# Varying a nanobody against a bacterial transcription elongation factor

The target is a transcription elongation factor from Acetobacteraceae: MSRAFVSEEAEENRASAVPERPVSAHPNLVTPNGLALIDSALASAQAALADTASDDTVRPRRLRDLRYWQARRATAMPIEARTSAPDEVVFGVLVTVKRGRTTSHFRIVGEDEADPAQGLLSYISPLAAALLGAEAGETVEIEGREPVQVLAIDV

The starting nanobody is: QLQLQESGPGLVKPSETLSLTCTVSGGSINNPIVAVGWIRQPPGKGLEWIGHIWYNGSTNYNPSLENRVTISVDTSKNQFSLKLSSVTAADTAVYYCARTYFPPGYGPIRTVRGQGTLVTVSS

The predicted pose of the binder on its target:
């Protein structure tokens, strides 16, 4: 009640002008590298906010970024790195696949670690969903796309 | 190859507890997107889902059975179990254990079942 009508309206207007960064509803599985990434991003967001004056126009954006990384860290579910290759594609493994004439390498990772250009495939992506549980030699299908053959599973 | 094998008594007296164990080989059940569980098929009827359990012990049960069912998991032994209390002749069925992948945003995939074990409830 004390942060009353006027102060609350001003804060709401600033917050509504900055698009909220959606937080995934999926389980937040993270590799060891993914957890380190989230920890680093959280620390960076905290530092950026600490350097921001209370009346700075970028403050709502800094607060939004902090809320995102706080949520991601709080829900992180660390999955330990494997020391040997499993018999089926699981989170965190390196998968070698063939699609048509192209051979590609993907590591199945968490959403915040995903970077398709670097072969880091989000575990919630359609390709990862089709690959999860597959064995070497298996061909998986994704609706409307060329079949993908699993050639190898590695750590 | 992933294999699931049911074990336990084939005959259970009315009002007693049906107890089955499933042993998993050739694959792990300690997996955040995998659930393991039990289904049954009474004679001349379709498959009925009993329930499933996640690696962390979280369970989902068929509401019609939830008062009588307990599913447990032991990831260190790669095993899980079913206990169904207060059985009647209506619980006579072939019981199957199963393992299923639940990729986020997709329905269940890659379900593997055991061969099944007949449990008869009879005095």
């Amino acid at each position: 009640m004390s942060r009353a009508f006027v102060s609350e309206e001003a804060e709401e207007n600033r917050a509504s002008a900055v698009p909220e960064r959606p937080v995934s509803a999926h389980p937040n599985l993270v590799t060891p590298n993914g957890l380190a990434l989230i920890d680093s991003a959280l620390a960076s967001a905290q530092a950026a906010l600490a350097d921001t004056a209370s009346d700075d126009t970028v403050r709502p954006r800094r607060l939004r970024d902090l809320r995102y990384w706080q949520a991601r860290r709080a829900t992180a579910m660390p999955i330990e790195a494997r020391t040997s290759a499993p018999d089926e594609v699981v989170f965190g493994v390196l998968v070698t696949v063939k699609r048509g004439r192209t051979t590609s390498h993907f590591r199945i990772v968490g959403e915040d670690e995903a970077d398709p250009a670097q072969g880091l495939l989000s575990y919630i992506s359609p390709l990862a969903a089709a690959l999860l549980g597959a064995e070497a030699g298996e061909t998986v299908e994704i609706e409307g796309r060329e079949p993908v053959q699993v050639l190898a599973i590695d750590v | 190859q992933l294999q699931l094998q049911e074990s336990g008594p084939g005959l259970v007296k009315p009002s007693e507890t049906l107890s089955l164990t499933c042993t998993v080989s050739g694959g792990s059940i300690n997996n955040p997107i995998v659930a393991v569980g039990w289904i049954r098929q009474p004679p001349g009827k379709g498959l009925e889902w009993i329930g499933h359990i996640w690696y962390n012990g979280s369970t989902n049960y068929n509401p019609s059975l939830e008062n009588r069912v307990t599913i447990s998991v032991d990831t260190s032994k790669n095993q899980f179990s079913l206990k169904l209390s207060s059985v009647t002749a209506a619980d006579t069925a072939v019981y199957y254990c199963a393992r299923t992948y639940f990729p986020p945003g997709y329905g269940p995939i890659r379900t593997v079942r055991g061969q099944g074990t007949l449990v008869t409830v009879s005095s």

Residues are numbered sequentially along each chain, with no antibody numbering scheme. All structures and changes in binding come from computation, not experiment.

The site consists mostly of loops, with some helix and strand. The target offers nonpolar surface at Leu29, Tyr123, Ile124, Ala129 and Leu132, and negative charges at Glu88 and Glu138. The nanobody meets it mainly through CDR3, with further contacts from CDR1 and CDR2. Each step makes one substitution in the best design so far and is judged against that design.

## Step 1: P104S

P104S is predicted to weaken binding. Pro104, in CDR3, rests against the target's His26, Tyr123 and Ile124, whereas the serine variant cannot be placed reliably. Serine probably gives up both the ring's nonpolar surface and its restraint on the backbone. Proline stays.

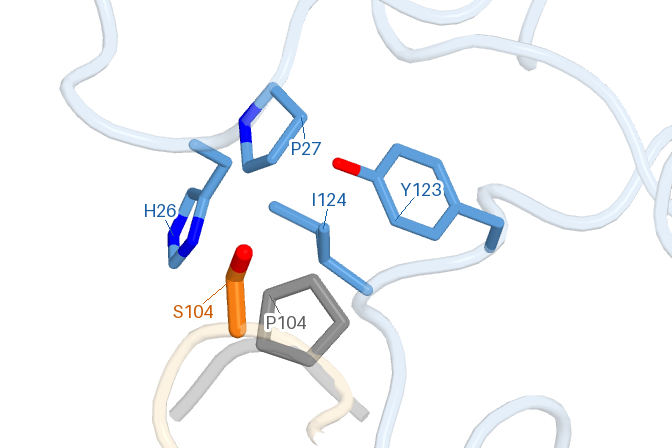
P104S, with the old side chain in gray, the new one in orange, and target His26, Pro27, Tyr123 and Ile124 in blue. Throughout, dashed lines are the polar contacts of just the one model drawn; the text counts only contacts that most of the models share.

## Step 2: Y101S

Y101S ranks far worse. Tyr101 of CDR3 hydrogen-bonds to the target's Glu88 and lies against Glu88, Leu132 and Gly133. No dependable complex emerges with serine, which is presumably too small to span this patch, so tyrosine is retained.

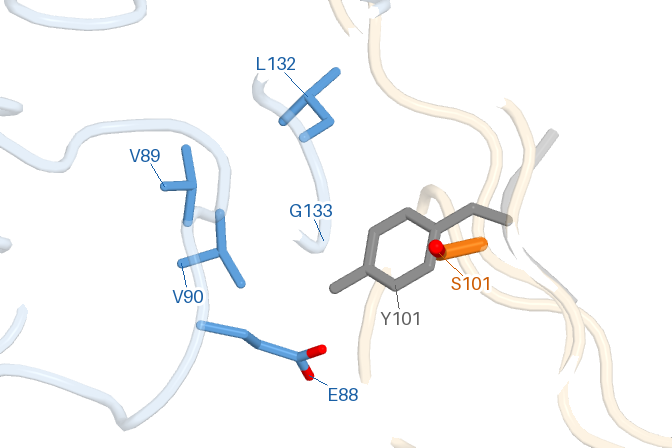
Y101S laid onto the earlier design's pose, near target Glu88, Leu132 and Gly133.

## Step 3: I33L

I33L is predicted to strengthen binding and is carried forward. In CDR1, Ile33 contacts only the target's Leu132, while leucine also reaches Leu29 and Tyr123. The two side chains are the same size, but leucine branches farther from the backbone, which seems to suit this hydrophobic cluster. Meanwhile, the nanobody's Tyr101 trades its contacts with target Glu88 for a hydrogen bond to the Val89 backbone.

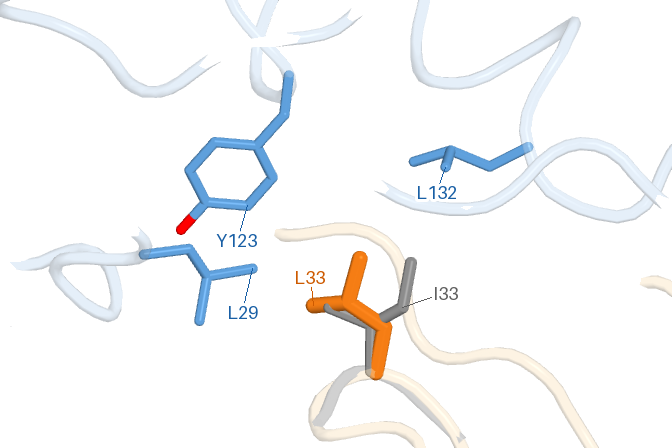
I33L beside target Leu29, Tyr123 and Leu132.

## Step 4: P104I

P104I underperforms in silico and is dropped. Isoleucine keeps proline's contacts with the target's His26, Tyr123 and Ile124 and adds Pro27, so the contacts do not explain the result. Proline's influence on loop shape may matter more than extra packing.

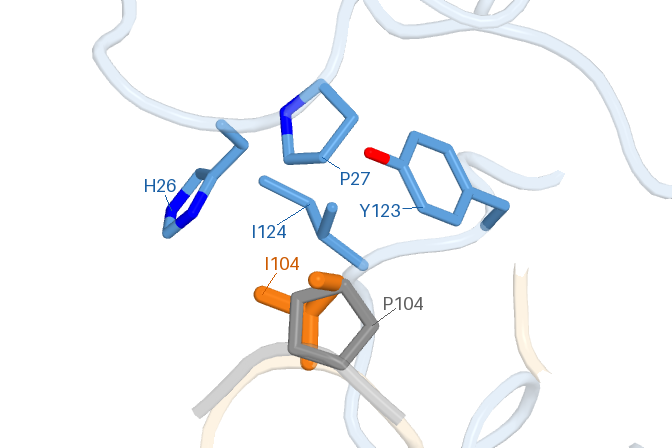
P104I beside target His26, Pro27, Tyr123 and Ile124.

## Step 5: L33V

With L33V, computed binding goes down sharply. Valine only grazes the target's Leu29, Tyr123 and Leu132, and the nanobody's Tyr101 returns from target Val89 to Glu88. One carbon shorter than leucine, valine apparently lacks the reach this position needs. Leucine stays.

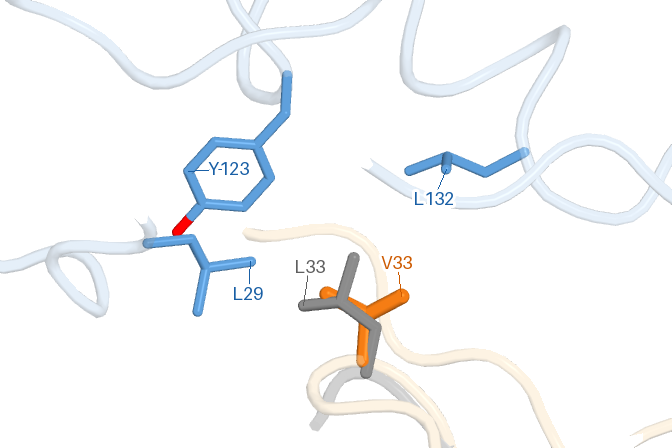
L33V facing target Leu29, Tyr123 and Leu132.

## Step 6: P103V

P103V is predicted to be beneficial and joins I33L in the best design so far. Either residue at this CDR3 position contacts the target's Ala129. The difference appears at the nanobody's Tyr106, which gains a hydrogen bond to the backbone of target Ile124 and settles against Ser125 and Pro126. Removing this proline may let the loop seat itself more closely.

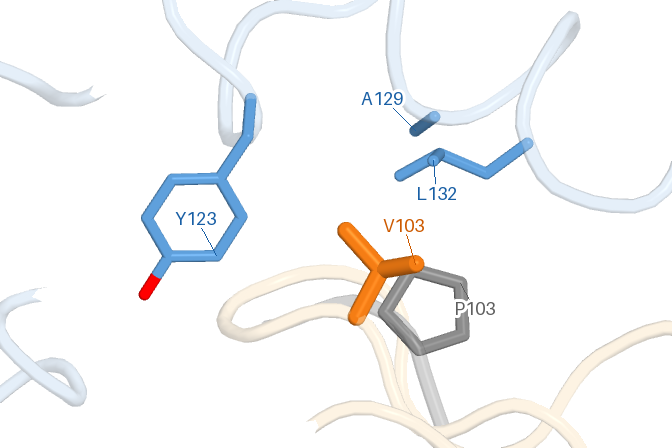
P103V near target Tyr123, Ala129 and Leu132.

## Step 7: S28Y

S28Y ranks worse and is set aside. Ser28 of CDR1 just brushes the target's Glu88. Tyrosine reaches target Arg82 and Pro86, but the nanobody's Tyr106 loses its contact with target Ser125. New contacts at the rim may not repay a disturbance nearer the center.

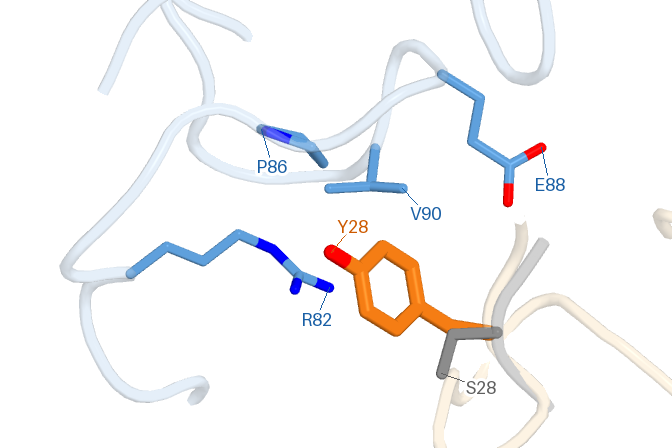
S28Y with target Arg82, Pro86, Glu88 and Val90.

## Step 8: P104Y

P104Y is predicted to be deleterious, so proline remains. Tyrosine lies against the target's Ala25 and His26, and its backbone hydrogen-bonds to His26, but it leaves Tyr123 and Ile124. The nanobody's Pro32, Val103 and Tyr106 lose contact with target Ile79, Ala129 and Ser125, respectively, although its Ile109 picks up Ala129. The bulky ring appears to shift the wider interface.

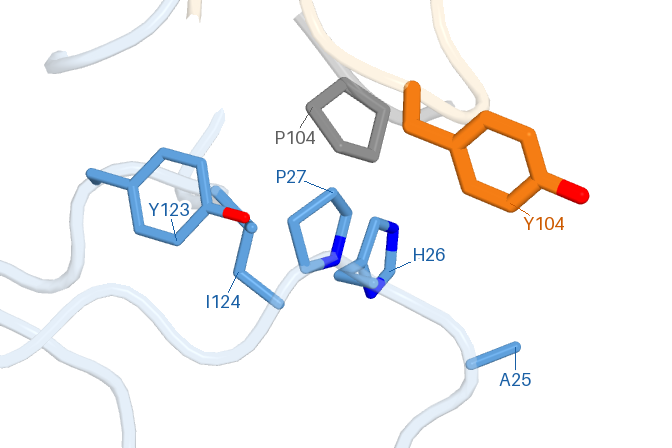
P104Y near target Ala25, His26, Tyr123 and Ile124.

## Step 9: R110Y

R110Y is predicted to weaken binding greatly and is rejected. Arg110 of CDR3 hydrogen-bonds to the target backbone at Ala130 and Leu132, lies along Gly133 and Ala134, and forms a salt bridge with Glu138. The tyrosine variant has no trustworthy pose, plausibly because one hydroxyl cannot replace a charged group with several hydrogen-bond donors.

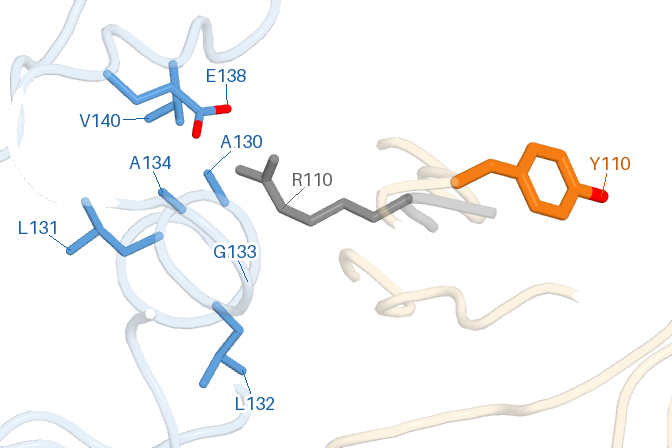
R110Y beside target Ala130, Leu132 and Glu138.

## Step 10: R110L

R110L ranks far worse, and its placement on the target is uncertain. Leucine offers nonpolar surface, but cannot reproduce arginine's bonds to the target backbone or its pairing with Glu138. That suggests packing alone is insufficient here, and arginine is kept.

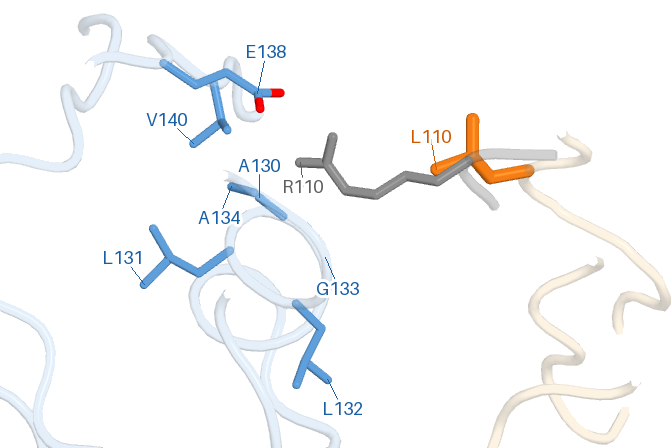
R110L laid onto the earlier design's pose, near target Ala130, Leu132 and Glu138.

## Step 11: Y101W

With Y101W, computed binding goes up sharply. Tyr101 bonds to the backbone of the target's Val89 and contacts Leu132 and Gly133. Tryptophan keeps the latter two, hydrogen-bonds to Glu88 instead, and adds packing against Glu88 and Val90. Its larger ring probably covers the patch more fully while still supplying a donor. Although the nanobody's Leu33 loses contact with target Leu132, the substitution is carried forward with I33L/P103V.

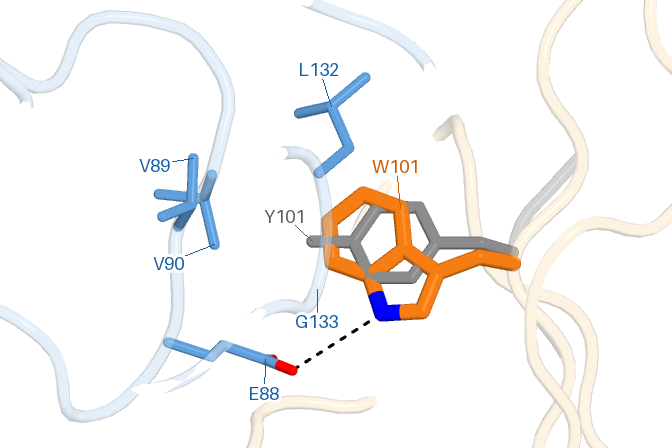
Y101W among target Glu88, Val89, Val90, Leu132 and Gly133.

## Step 12: R110N

R110N is predicted to be strongly deleterious and is discarded. Of arginine's contacts, asparagine retains only the hydrogen bond to the target's Leu132 backbone. The nanobody's Leu2 and Trp101 also lose hydrogen bonds to target Glu135 and Glu88, respectively, while its Val103 gains contact with Leu132. Polarity without arginine's length and charge seems inadequate.

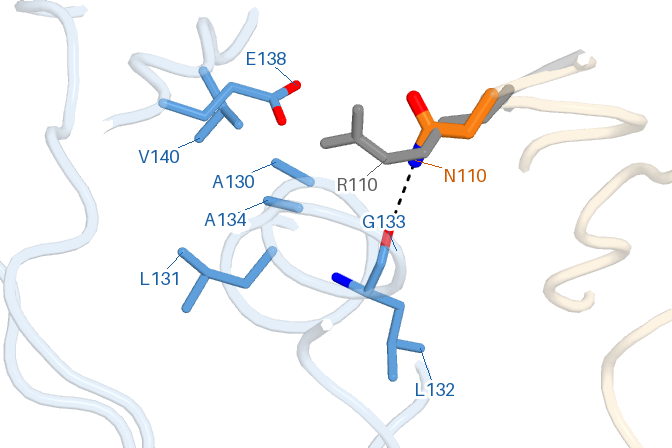
R110N facing target Ala130, Leu132 and Glu138.

## Step 13: G105Q

G105Q is predicted to be neutral, and glycine stays. Gly105 of CDR3 hardly meets the target's His26. Glutamine rests against it and hydrogen-bonds to the backbone of target Ile124, but the nanobody's Tyr106 loses its own bond to that residue. The gain and loss may simply cancel.

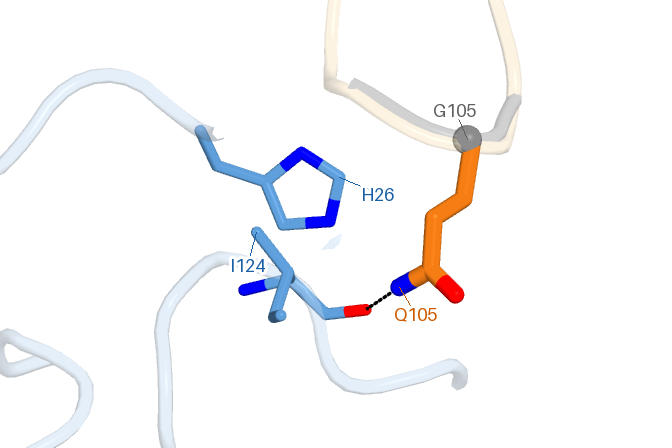
G105Q beside target His26 and Ile124.

## Step 14: W101K

W101K underperforms by a wide margin in silico and yields no reliable pose. Lysine could in principle pair with the target's Glu88, but its slender, flexible chain is probably a poor replacement for a ring covering Val90, Leu132 and Gly133. Tryptophan is retained.

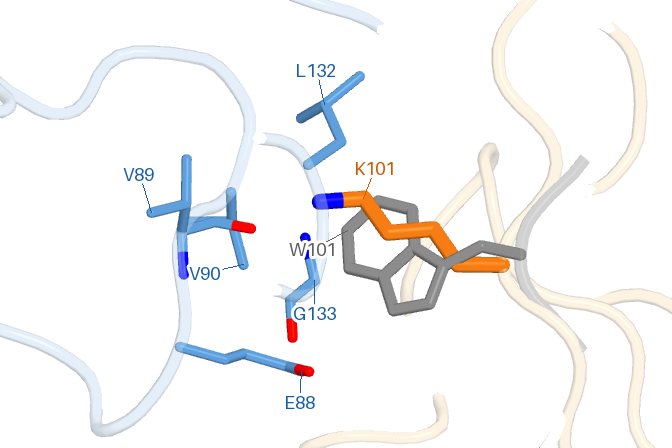
W101K laid onto the earlier design's pose, near target Glu88, Val90 and Leu132.

## Step 15: W101V

W101V is predicted to weaken binding and is not kept. Valine loses the target's Glu88 and Val90 and only skims Leu132 and Gly133. The nanobody's Leu33, Val103 and Ile109 all gain contact with target Leu132, which may cushion the loss of the ring.

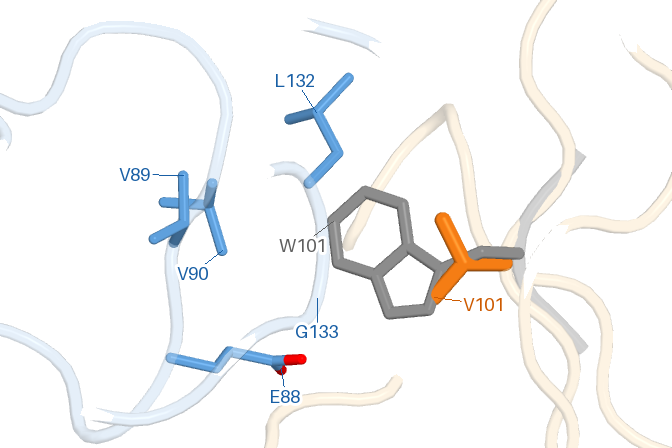
W101V with target Glu88, Val90, Leu132 and Gly133.

## Step 16: G26Y

G26Y leaves computed binding about the same. Glycine and tyrosine at this CDR1 position both make only glancing contact with the target's Asp87, so the added ring seems to find nothing to engage. Glycine remains.

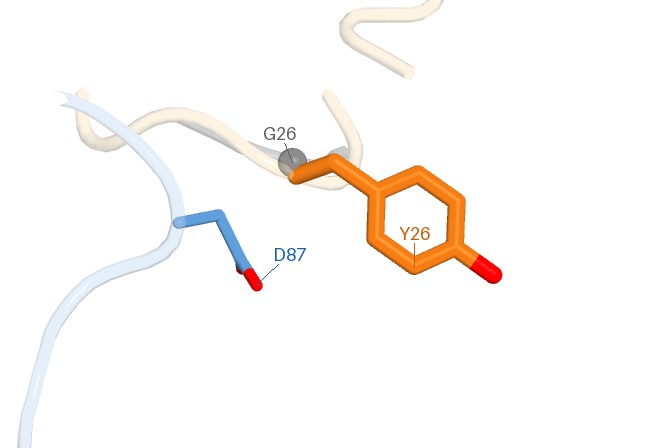
G26Y near target Asp87.

## Step 17: P104W

P104W ranks worse and is dropped. Proline here contacts the target's His26, Pro27, Tyr123 and Ile124, whereas tryptophan holds only His26, through packing and a hydrogen bond from its own backbone. The nanobody's Trp101 loses its bond to target Glu88, its Val103 moves from target Ala129 to Ile124, and its Ile109 takes up Ala129. As with tyrosine, a large ring appears to displace the loop.

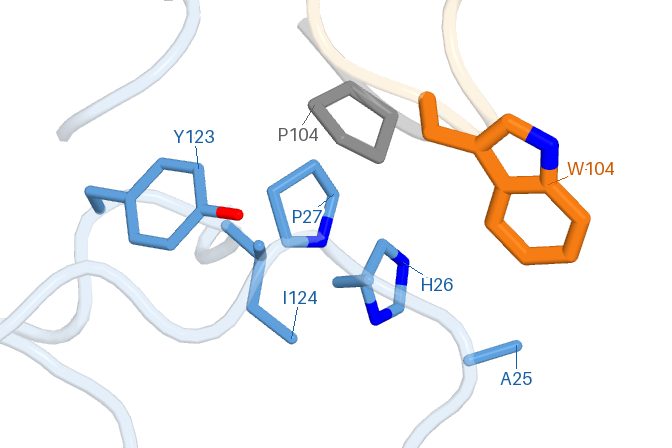
P104W beside target His26, Pro27, Tyr123 and Ile124.

## The resulting design: I33L/Y101W/P103V

The best design overall carries I33L/Y101W/P103V. It ranks far better than the start, and its interface is predicted with confidence.

Its sequence is: QLQLQESGPGLVKPSETLSLTCTVSGGSINNPLVAVGWIRQPPGKGLEWIGHIWYNGSTNYNPSLENRVTISVDTSKNQFSLKLSSVTAADTAVYYCARTWFVPGYGPIRTVRGQGTLVTVSS

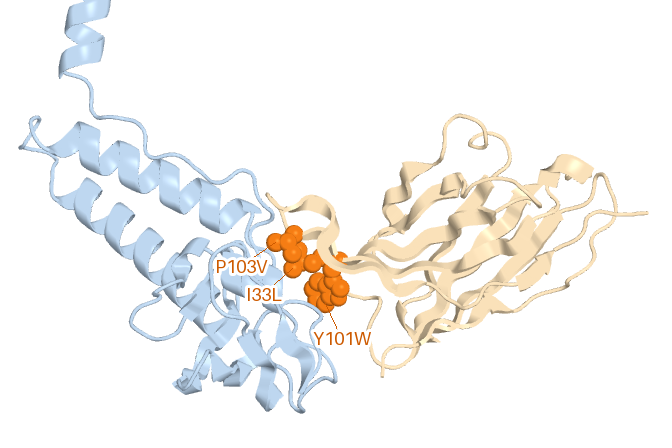
The whole complex, with the target in pale blue, the nanobody in pale orange and the I33L/Y101W/P103V side chains as orange spheres.

## What this target wants from a binder

The predictions favor an interface carried by CDR3. Position 101 does best with a broad aromatic donor, tryptophan, spanning the target's Glu88, Val90, Leu132 and Gly133. Position 110 calls for arginine, which engages both the target backbone and Glu138, while the nanobody's Arg99 pairs with target Glu88. Proline is preferred at 104, against target Tyr123 and Ile124, yet valine beats it at 103, apparently by helping Tyr106 settle. In CDR1, position 33 favors leucine's reach toward target Leu29 and Tyr123.

The predictions argue against shortening residue 33, removing the ring at 101, or replacing Pro104 or Arg110. Larger side chains tried at 26, 28 and 105 bring no computed benefit, so a new contact should always be weighed against what is lost elsewhere.